Researcher: Which surface of the target does the binder cover?

Modeller: A patch of strands and neighbouring loops, plus the C-terminal tail, on a rhodanese-related sulfurtransferase from Anaerobacillus arseniciselenatis. An 88-residue minibinder lays two helices across it. All structures and effects on binding here are computed by a model, not measured.

Researcher: The target sequence is: MLHKKISWIQSWHHIQQKEKQNGGVFLETTDSLIWKVKISIQNTEVENKPFNSIKLNRNKNNWVQCSVGYDEEVSCLCFFGVGGPENLEEIIDIFISWVDRNEMSS

The starting binder is: NLSIKEQIKIVQKMQKPFYAKVWAIINALYDLHNALKEELEEEEDEEEREEIEEAIEEVKEIYEEVKAYSNAMRDVFDDILDALRALQ

Co-folded model of the target and the binder:
Amino acid sequence: MLHKKISWIQSWHHIQQKEKQNGGVFLETTDSLIWKVKISIQNTEVENKPFNSIKLNRNKNNWVQCSVGYDEEVSCLCFFGVGGPENLEEIIDIFISWVDRNEMSS
Amino acid sequence: NLSIKEQIKIVQKMQKPFYAKVWAIINALYDLHNALKEELEEEEDEEEREEIEEAIEEVKEIYEEVKAYSNAMRDVFDDILDALRALQ
């Protein structure tokens, strides 16, 4: 269920932040029926983890774009997800799957 | 010439293009690693398989070096900003 996935991200982020300060976890919606997710990843286990940007466009209500990069507003590396009104859980699933993915090397 | 605040802003603005390049390199190494893994799965000749395995290990070594460089530069950016903020 989505609320358990969000709680998992909150707990994961909290555990990762114990050693260093980072931006945070941000979820918002806009007037254009867009979900935006921003999760700070600097000084976390995924800080240098490969993430090929995702851009999927299925229809006006069902699309997703995900990437990683430096965010000047919070001054740290972040995961970014943007999607249509149907795509919040998909963005969350993309992030969680990325965190759980085996790395190329140790 | 430049105030401390202006110097801080310059350093902050350098980070975005730097990390964009680092992430492009990391993703390229990941793509290459995966392509080599696919070649290995299809290759039956022992000598060719050994060459592919060696290339995979070289990519992993380069990836570890890029990670170390990225972490070192993050520390450099943090140290410079800390020093500038202490002068304010």
């Amino acid at each position: 269920m989505l609320h358990k996935k969000i709680s998992w991200i909150q707990s994961w982020h909290h555990i990762q932040q114990k050693e260093k300060q980072n931006g945070g976890v941000f979820l918002e919606t806009t007037d254009s029926l867009i979900w935006k997710v921003k999760i700070s990843i600097q000084n976390t286990e995924v800080e240098n983890k490969p993430f090929n940007s995702i851009k999927l466009n299925r229809n006006k209500n069902n699309w997703v774009q995900c990437s990683v990069g430096y965010d000047e507003e919070v001054s740290c590396l972040c995961f970014f997800g943007v999607g249509g009104p149907e795509n919040l859980e998909e963005i969350i699933d993309i992030f969680i799957s990325w965190v759980d993915r085996n790395e190329m090397s140790s | 010439n430049l105030s401390i605040k202006e110097q801080i802003k310059i350093v902050q603005k350098m980070q975005k293009p730097f990390y964009a390049k680092v992430w492009a390199i990391i993703n390229a190494l990941y793509d290459l690693h995966n392509a080599l893994k696919e070649e290995l799965e299809e290759e039956e000749d022992e000598e060719e398989r050994e060459e592919i395995e060696e290339a995979i290990e070289e990519v992993k070594e380069i990836y570890e070096e890029v990670k170390a460089y990225s972490n070192a530069m993050r520390d450099v950016f943090d140290d410079i900003l800390d020093a500038l903020r202490a002068l304010q």

The first round makes I26->V + Y30->F + Y63->L in the binder. What do those residues touch?

Modeller: On helix 1, I26 lies against target N48 and P50, and Y30 against target P50, R101 and M104. Y63, on helix 2, meets target P50 and M104 and hydrogen-bonds to the N48 backbone. The variant scores far below the start, which remains the incumbent, our best design so far. No reliable pose emerges. Trimming three side chains around target P50 may loosen the fit, but their effects can't be separated.

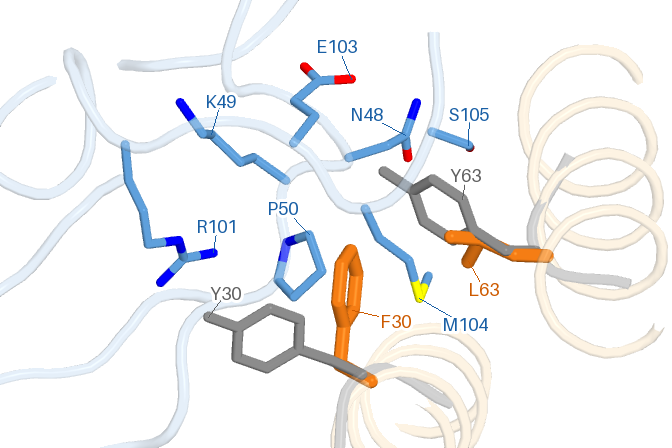
Y30->F and Y63->L overlaid on the earlier pose near target N48, P50 and M104, with old side chains gray, new ones orange and target residues blue. These views use one predicted model apiece and draw its polar contacts as dashes; the discussion ignores those that don't recur across predictions.

Researcher: What about Y30->W alone, at that contact with target P50, R101 and M104?

Modeller: It is predicted to improve binding and becomes the incumbent. W30 keeps the same partners, and binder W23 gains contact with target F51. The broader ring probably covers the proline and methionine more fully.

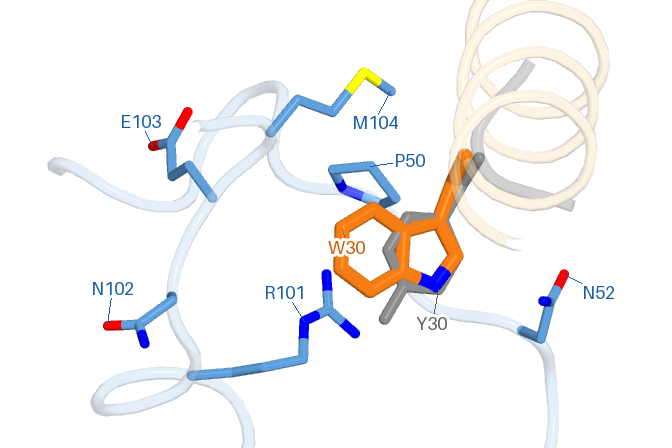
Y30->W beside target P50, R101 and M104.

Researcher: And D78->E, on helix 2?

Modeller: D78 has no steady partner on the target. The variant scores about level with the incumbent, so aspartate stays. The longer glutamate reaches target K20, but exposed salt bridges often add little because water competes for both charges.

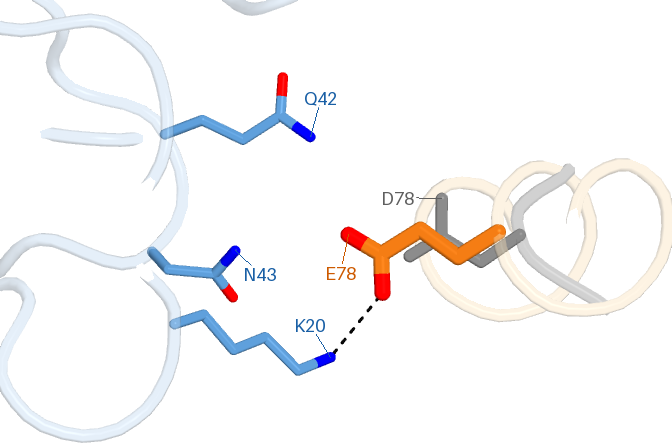
D78->E with target K20, Q42 and N43.

Researcher: What happens with Y63->G?

Modeller: In the incumbent, Y63 rests on target P50 and M104 and hydrogen-bonds to target E103 and the N48 backbone. Glycine is predicted to impair binding severely and is dropped. The binder can't be placed with confidence. Losing both ring and hydroxyl likely removes an anchor, and glycine may also destabilize the helix.

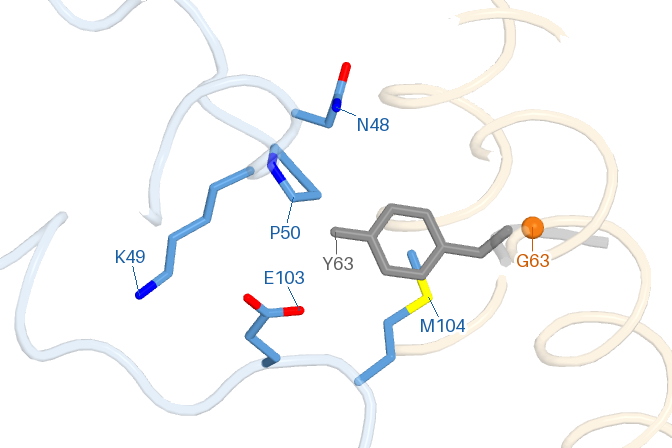
Y63->G overlaid on the earlier pose, with target N48, P50, E103 and M104.

Researcher: How does K37->L fare?

Modeller: K37, on helix 1, only grazes target S106. Predicted binding is essentially unchanged, and the incumbent stands. Leucine finds no lasting contact, which suggests this position lies outside the working interface.

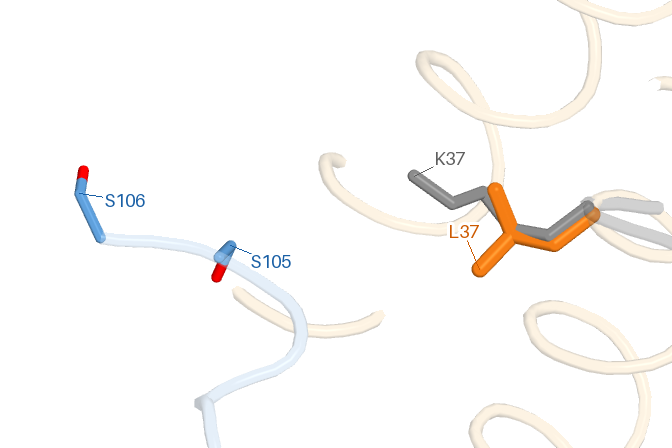
K37->L near target S105 and S106.

Researcher: The next round combines D31->G + V59->A + R74->H.

Modeller: D31, on helix 1, hydrogen-bonds to target N52. On helix 2, V59 brushes target M104, while R74 lies along target Q42 and forms a salt bridge with target E47. The combination scores far below the incumbent and is discarded. It has no dependable pose. Lost polar contacts are a plausible cause, though no single mutation can be blamed.

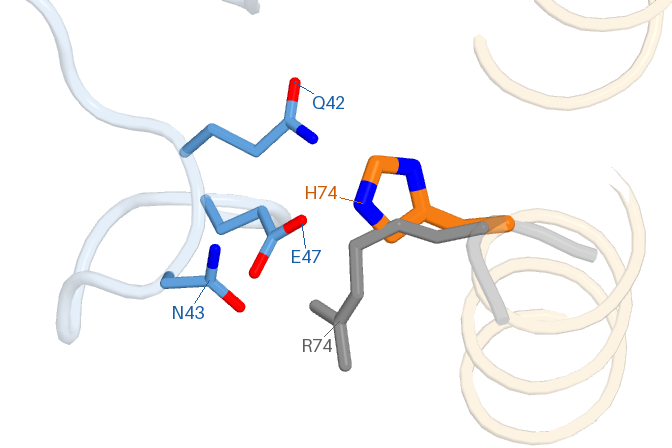
R74->H overlaid on the earlier pose, with target Q42, N43 and E47.

Researcher: What does N27->M do?

Modeller: N27, on helix 1, hydrogen-bonds to the backbone of target F51 and touches target N52. Methionine is predicted to impair binding, so it isn't kept. It contacts target P50, F51 and N52, but the backbone bond disappears, as does binder D31's bond to target N52. New contacts from binder Q12 and K16 apparently don't make up for those losses.

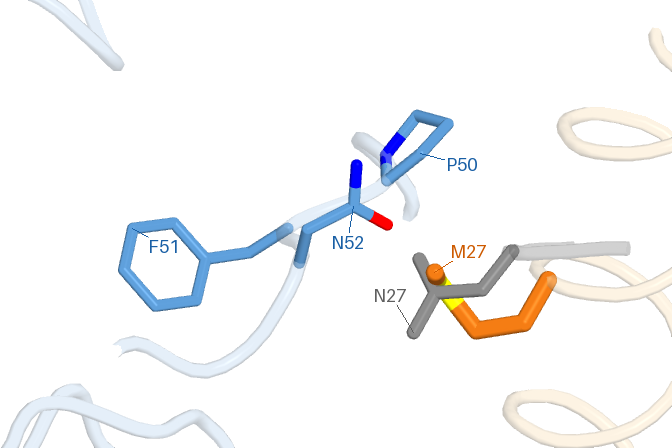
N27->M against target P50, F51 and N52.

Researcher: And I26->E + K37->H + Y63->F?

Modeller: I26 covers target N48 and P50, and K37 skims target S106. Y63 supplies its ring contacts and its bonds to target N48 and E103. This variant scores far below the incumbent and is set aside, with its placement uncertain. A charge beside the proline could be costly, as could losing the tyrosine hydroxyl, but the round isolates neither.

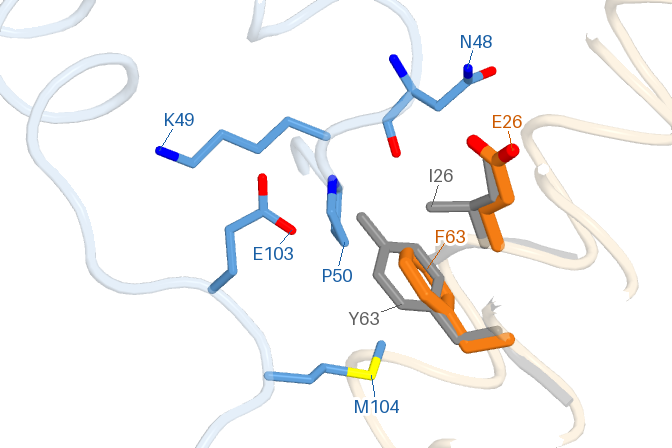
Y63->F and I26->E overlaid on the earlier pose, with target N48, P50 and E103.

Researcher: What comes of I4->P + Q15->M + E43->T?

Modeller: I4, early in helix 1, and E43, in the loop, make no consistent target contact. Q15, on helix 1, touches and hydrogen-bonds to target Y70. The trio scores above the incumbent, and all three are carried forward. M15 leans on Y70 without the bond. Binder Q12 also settles against Y70, while binder D78 and R85 gain hydrogen bonds to target Q42 and S75, respectively. Methionine may suit the aromatic ring, but the credit belongs to the set.

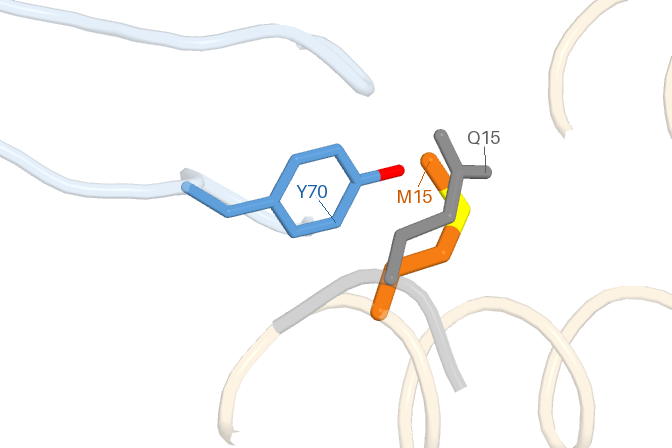
Q15->M beside target Y70.

Researcher: One helical turn along, what about Y19->M?

Modeller: Y19 sits on target strand residues Y70 and L77. The mutation is predicted to impair binding greatly, and tyrosine stays. No trustworthy pose results. Perhaps a flexible chain can't replace the broad, rigid ring there.

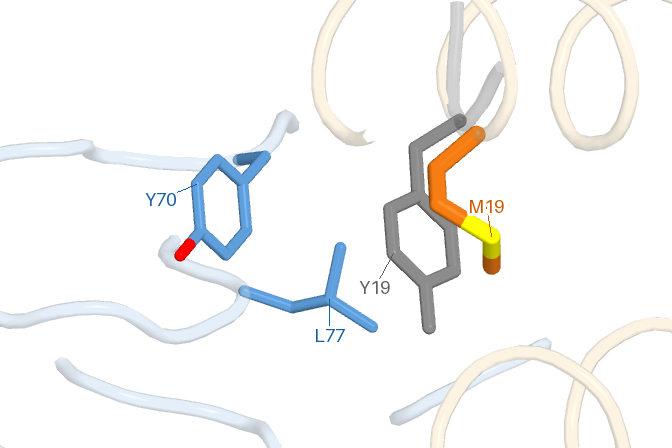
Y19->M overlaid on the earlier pose, with target Y70 and L77.

Researcher: And H33->F?

Modeller: H33, on helix 1, contacts M104 in the target's tail. Phenylalanine is predicted to improve binding and joins the incumbent. It meets the same methionine, likely as a better nonpolar partner. Binder W23 also shifts, gaining target I41, G69 and a hydrogen bond to the K49 backbone while giving up packing against N48 and K49, so the benefit may not be wholly local.

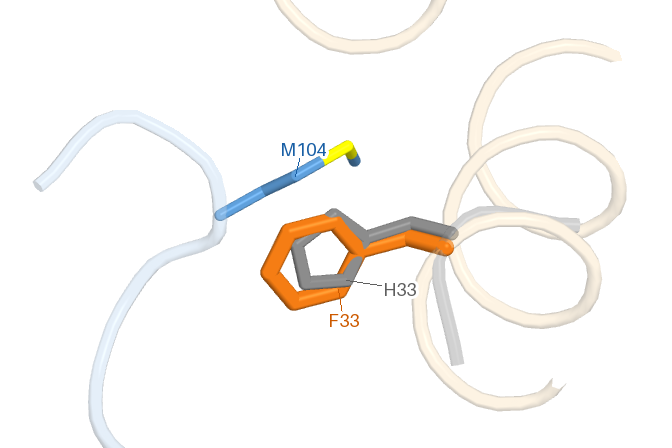
H33->F beside target M104.

Researcher: How about R74->K?

Modeller: R74 touches target Q42 and E47, with a salt bridge to E47 and a hydrogen bond to target N43. The two designs score about alike, so arginine remains. Lysine reproduces those contacts, although binder D78 loses its bond to target Q42. Either long, positive side chain seems to serve.

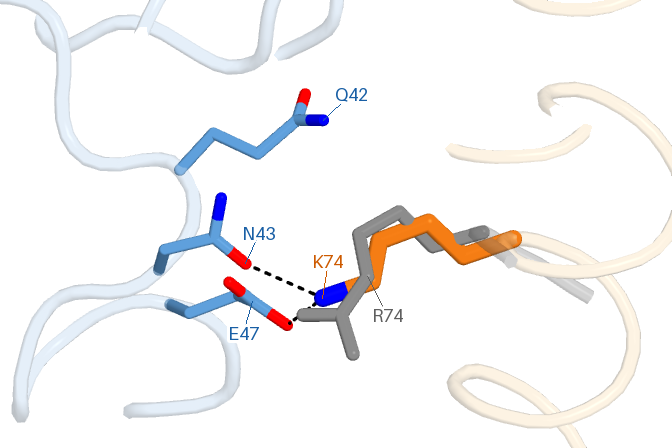
R74->K with target Q42, N43 and E47.

Researcher: M15 rests on target Y70. What does M15->Y change?

Modeller: Predicted binding hardly moves, and methionine is retained. Tyrosine also lies against Y70, while binder W23 trades some contacts. A ring appears to offer no advantage at this position.

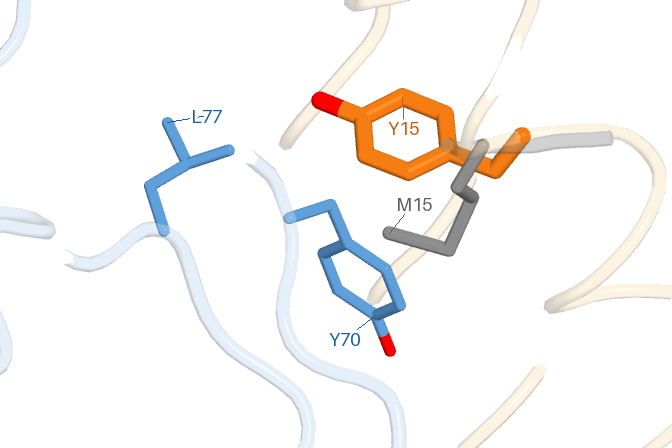
M15->Y near target Y70 and L77.

Researcher: What about W30->R, where the ring covers target P50, R101 and M104?

Modeller: It scores far below the incumbent and isn't adopted. The binder takes a different pose, where arginine hydrogen-bonds to target N48 and the E45 backbone and pairs with target E103, but also sits near the like charge of target K49. The original site probably favors an aromatic face, and new polar contacts don't seem to compensate.

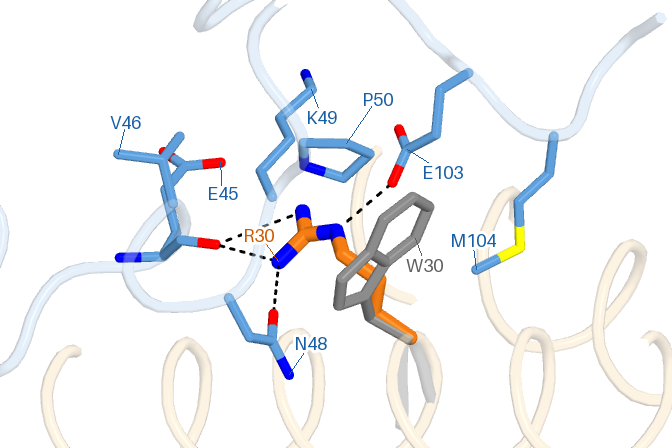
W30->R with the old binder overlaid on the new pose, near target E45, N48, K49 and E103.

Researcher: Then comes W23->N + I26->M + N71->S.

Modeller: W23, on helix 1, spans target I41, E47, V68, G69 and L77 and bonds to the K49 backbone. I26 touches target N48 and P50, and N71, on helix 2, bonds to that N48. Together the mutations are predicted to impair binding sharply, and none is kept. N23 just bonds to the target F51 backbone, M26 retains target P50, and S71 keeps its bond. Binder D31 and Y63 lose their bonds to target N52 and N48. Losing tryptophan's broad coverage is a likely contributor, though it isn't tested alone.

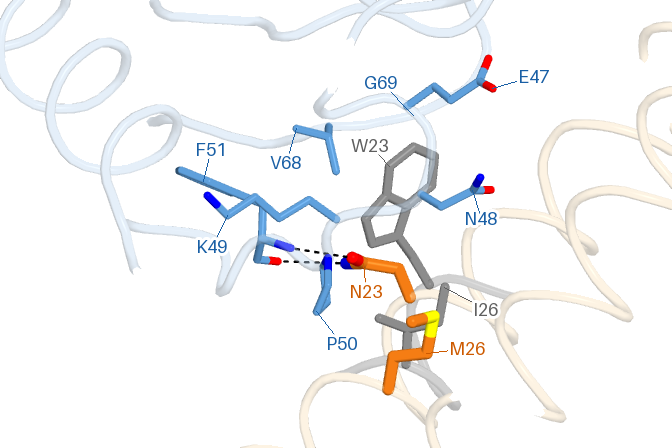
W23->N and I26->M among target N48, P50, F51 and V68.

Researcher: What happens with Y19->N?

Modeller: In this incumbent, Y19 touches only target L77. Asparagine scores below it, so tyrosine stays. N19 contacts target Y70 and L77, but binder Q12 loses its bond to Y70, and binder W23 loses target I41 and the K49 backbone bond. Both replacements at 19 suggest the ring matters. The contacts don't explain why asparagine costs less than methionine did.

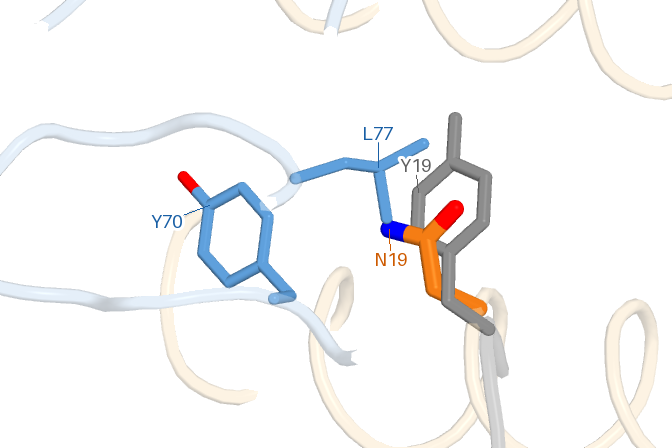
Y19->N beside target Y70 and L77.

Researcher: And L29->F?

Modeller: L29, on helix 1, makes only glancing contact with target M104. The variant scores far below the incumbent and is rejected. It yields no convincing pose, which so slight a contact doesn't explain. The larger ring might disturb packing between the binder's own helices.

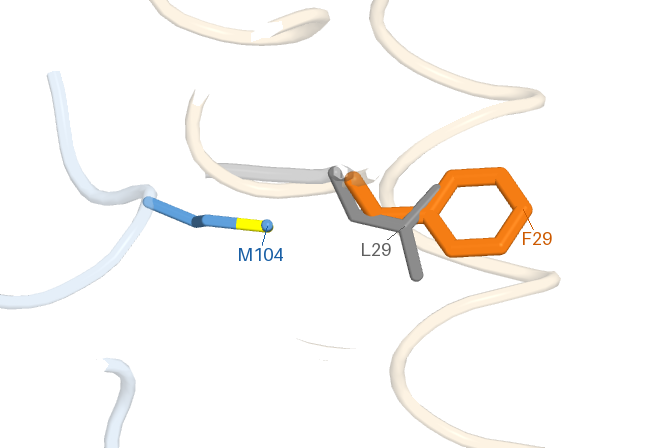
L29->F near target M104.

Researcher: What about N27->F, at the residue that bonds to the target F51 backbone and touches N52?

Modeller: Phenylalanine is predicted to impair binding heavily, leaving the incumbent in place. There is no reliable pose to inspect, but this side chain can't hydrogen-bond and may crowd the target loop.

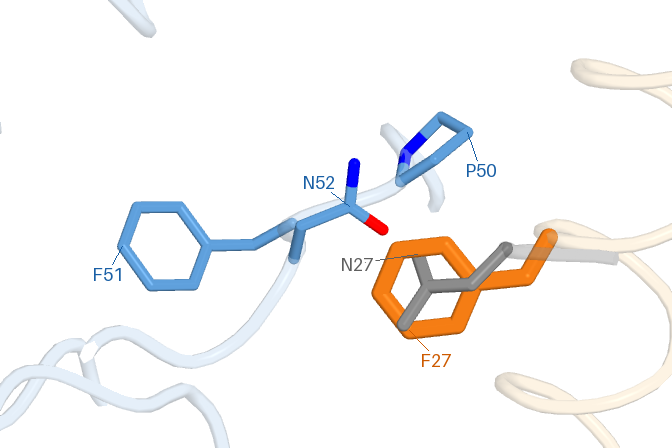
N27->F with target P50, F51 and N52.

Researcher: And N27->H, at those same contacts?

Modeller: That scores far below the incumbent too, again without a clear pose, so asparagine remains. Histidine can form hydrogen bonds, so polarity alone seems insufficient. All three replacements suggest that this site depends on asparagine's size and bonding geometry.

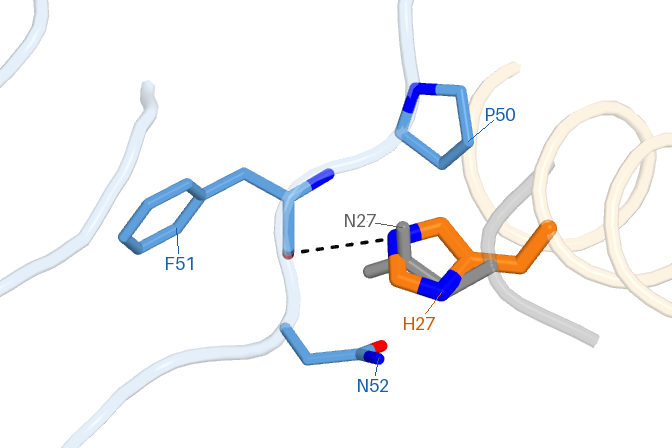
N27->H with target P50, F51 and N52.

Researcher: Which design comes out best overall?

Modeller: The one carrying I4->P + Q15->M + Y30->W + H33->F + E43->T. It scores far above the start, and its interface is predicted with confidence.

Its sequence is: NLSPKEQIKIVQKMMKPFYAKVWAIINALWDLFNALKEELEETEDEEEREEIEEAIEEVKEIYEEVKAYSNAMRDVFDDILDALRALQ

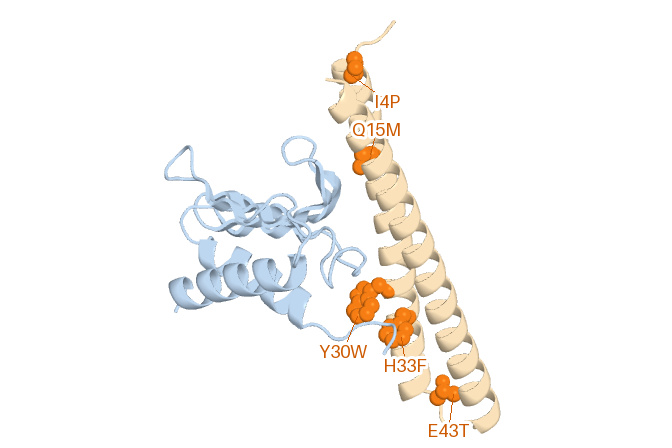
The whole final complex, with the target pale blue, the binder pale orange and side chains that differ from the start as orange spheres.

Researcher: So what does this target want from a binder?

Modeller: The predictions favor an aromatic face along helix 1. W30 covers target P50, R101 and M104, and F33 adds a nonpolar ring against M104; each improves predicted binding as a single mutation. Y19 is preferred over target L77, and W23 bridges the target's loops and strands, though its evidence comes from a combined change. On helix 2, Y63 offers both a ring for target P50 and M104 and a hydroxyl for the N48 backbone.

They also favor well-fitted polar contacts, most clearly binder N27's compact amide against the target F51 backbone. Arginine or lysine serves at binder position 74, opposite target E47, and methionine or tyrosine at 15, against target Y70. Binder I26, D31 and N71 are sensible to retain, although none is changed alone.

The predictions argue against removing the rings at binder positions 19 and 63, placing arginine at 30, enlarging 27, or putting phenylalanine at 29. Peripheral mutations at 37 and 78 make little difference, even when they add a salt bridge.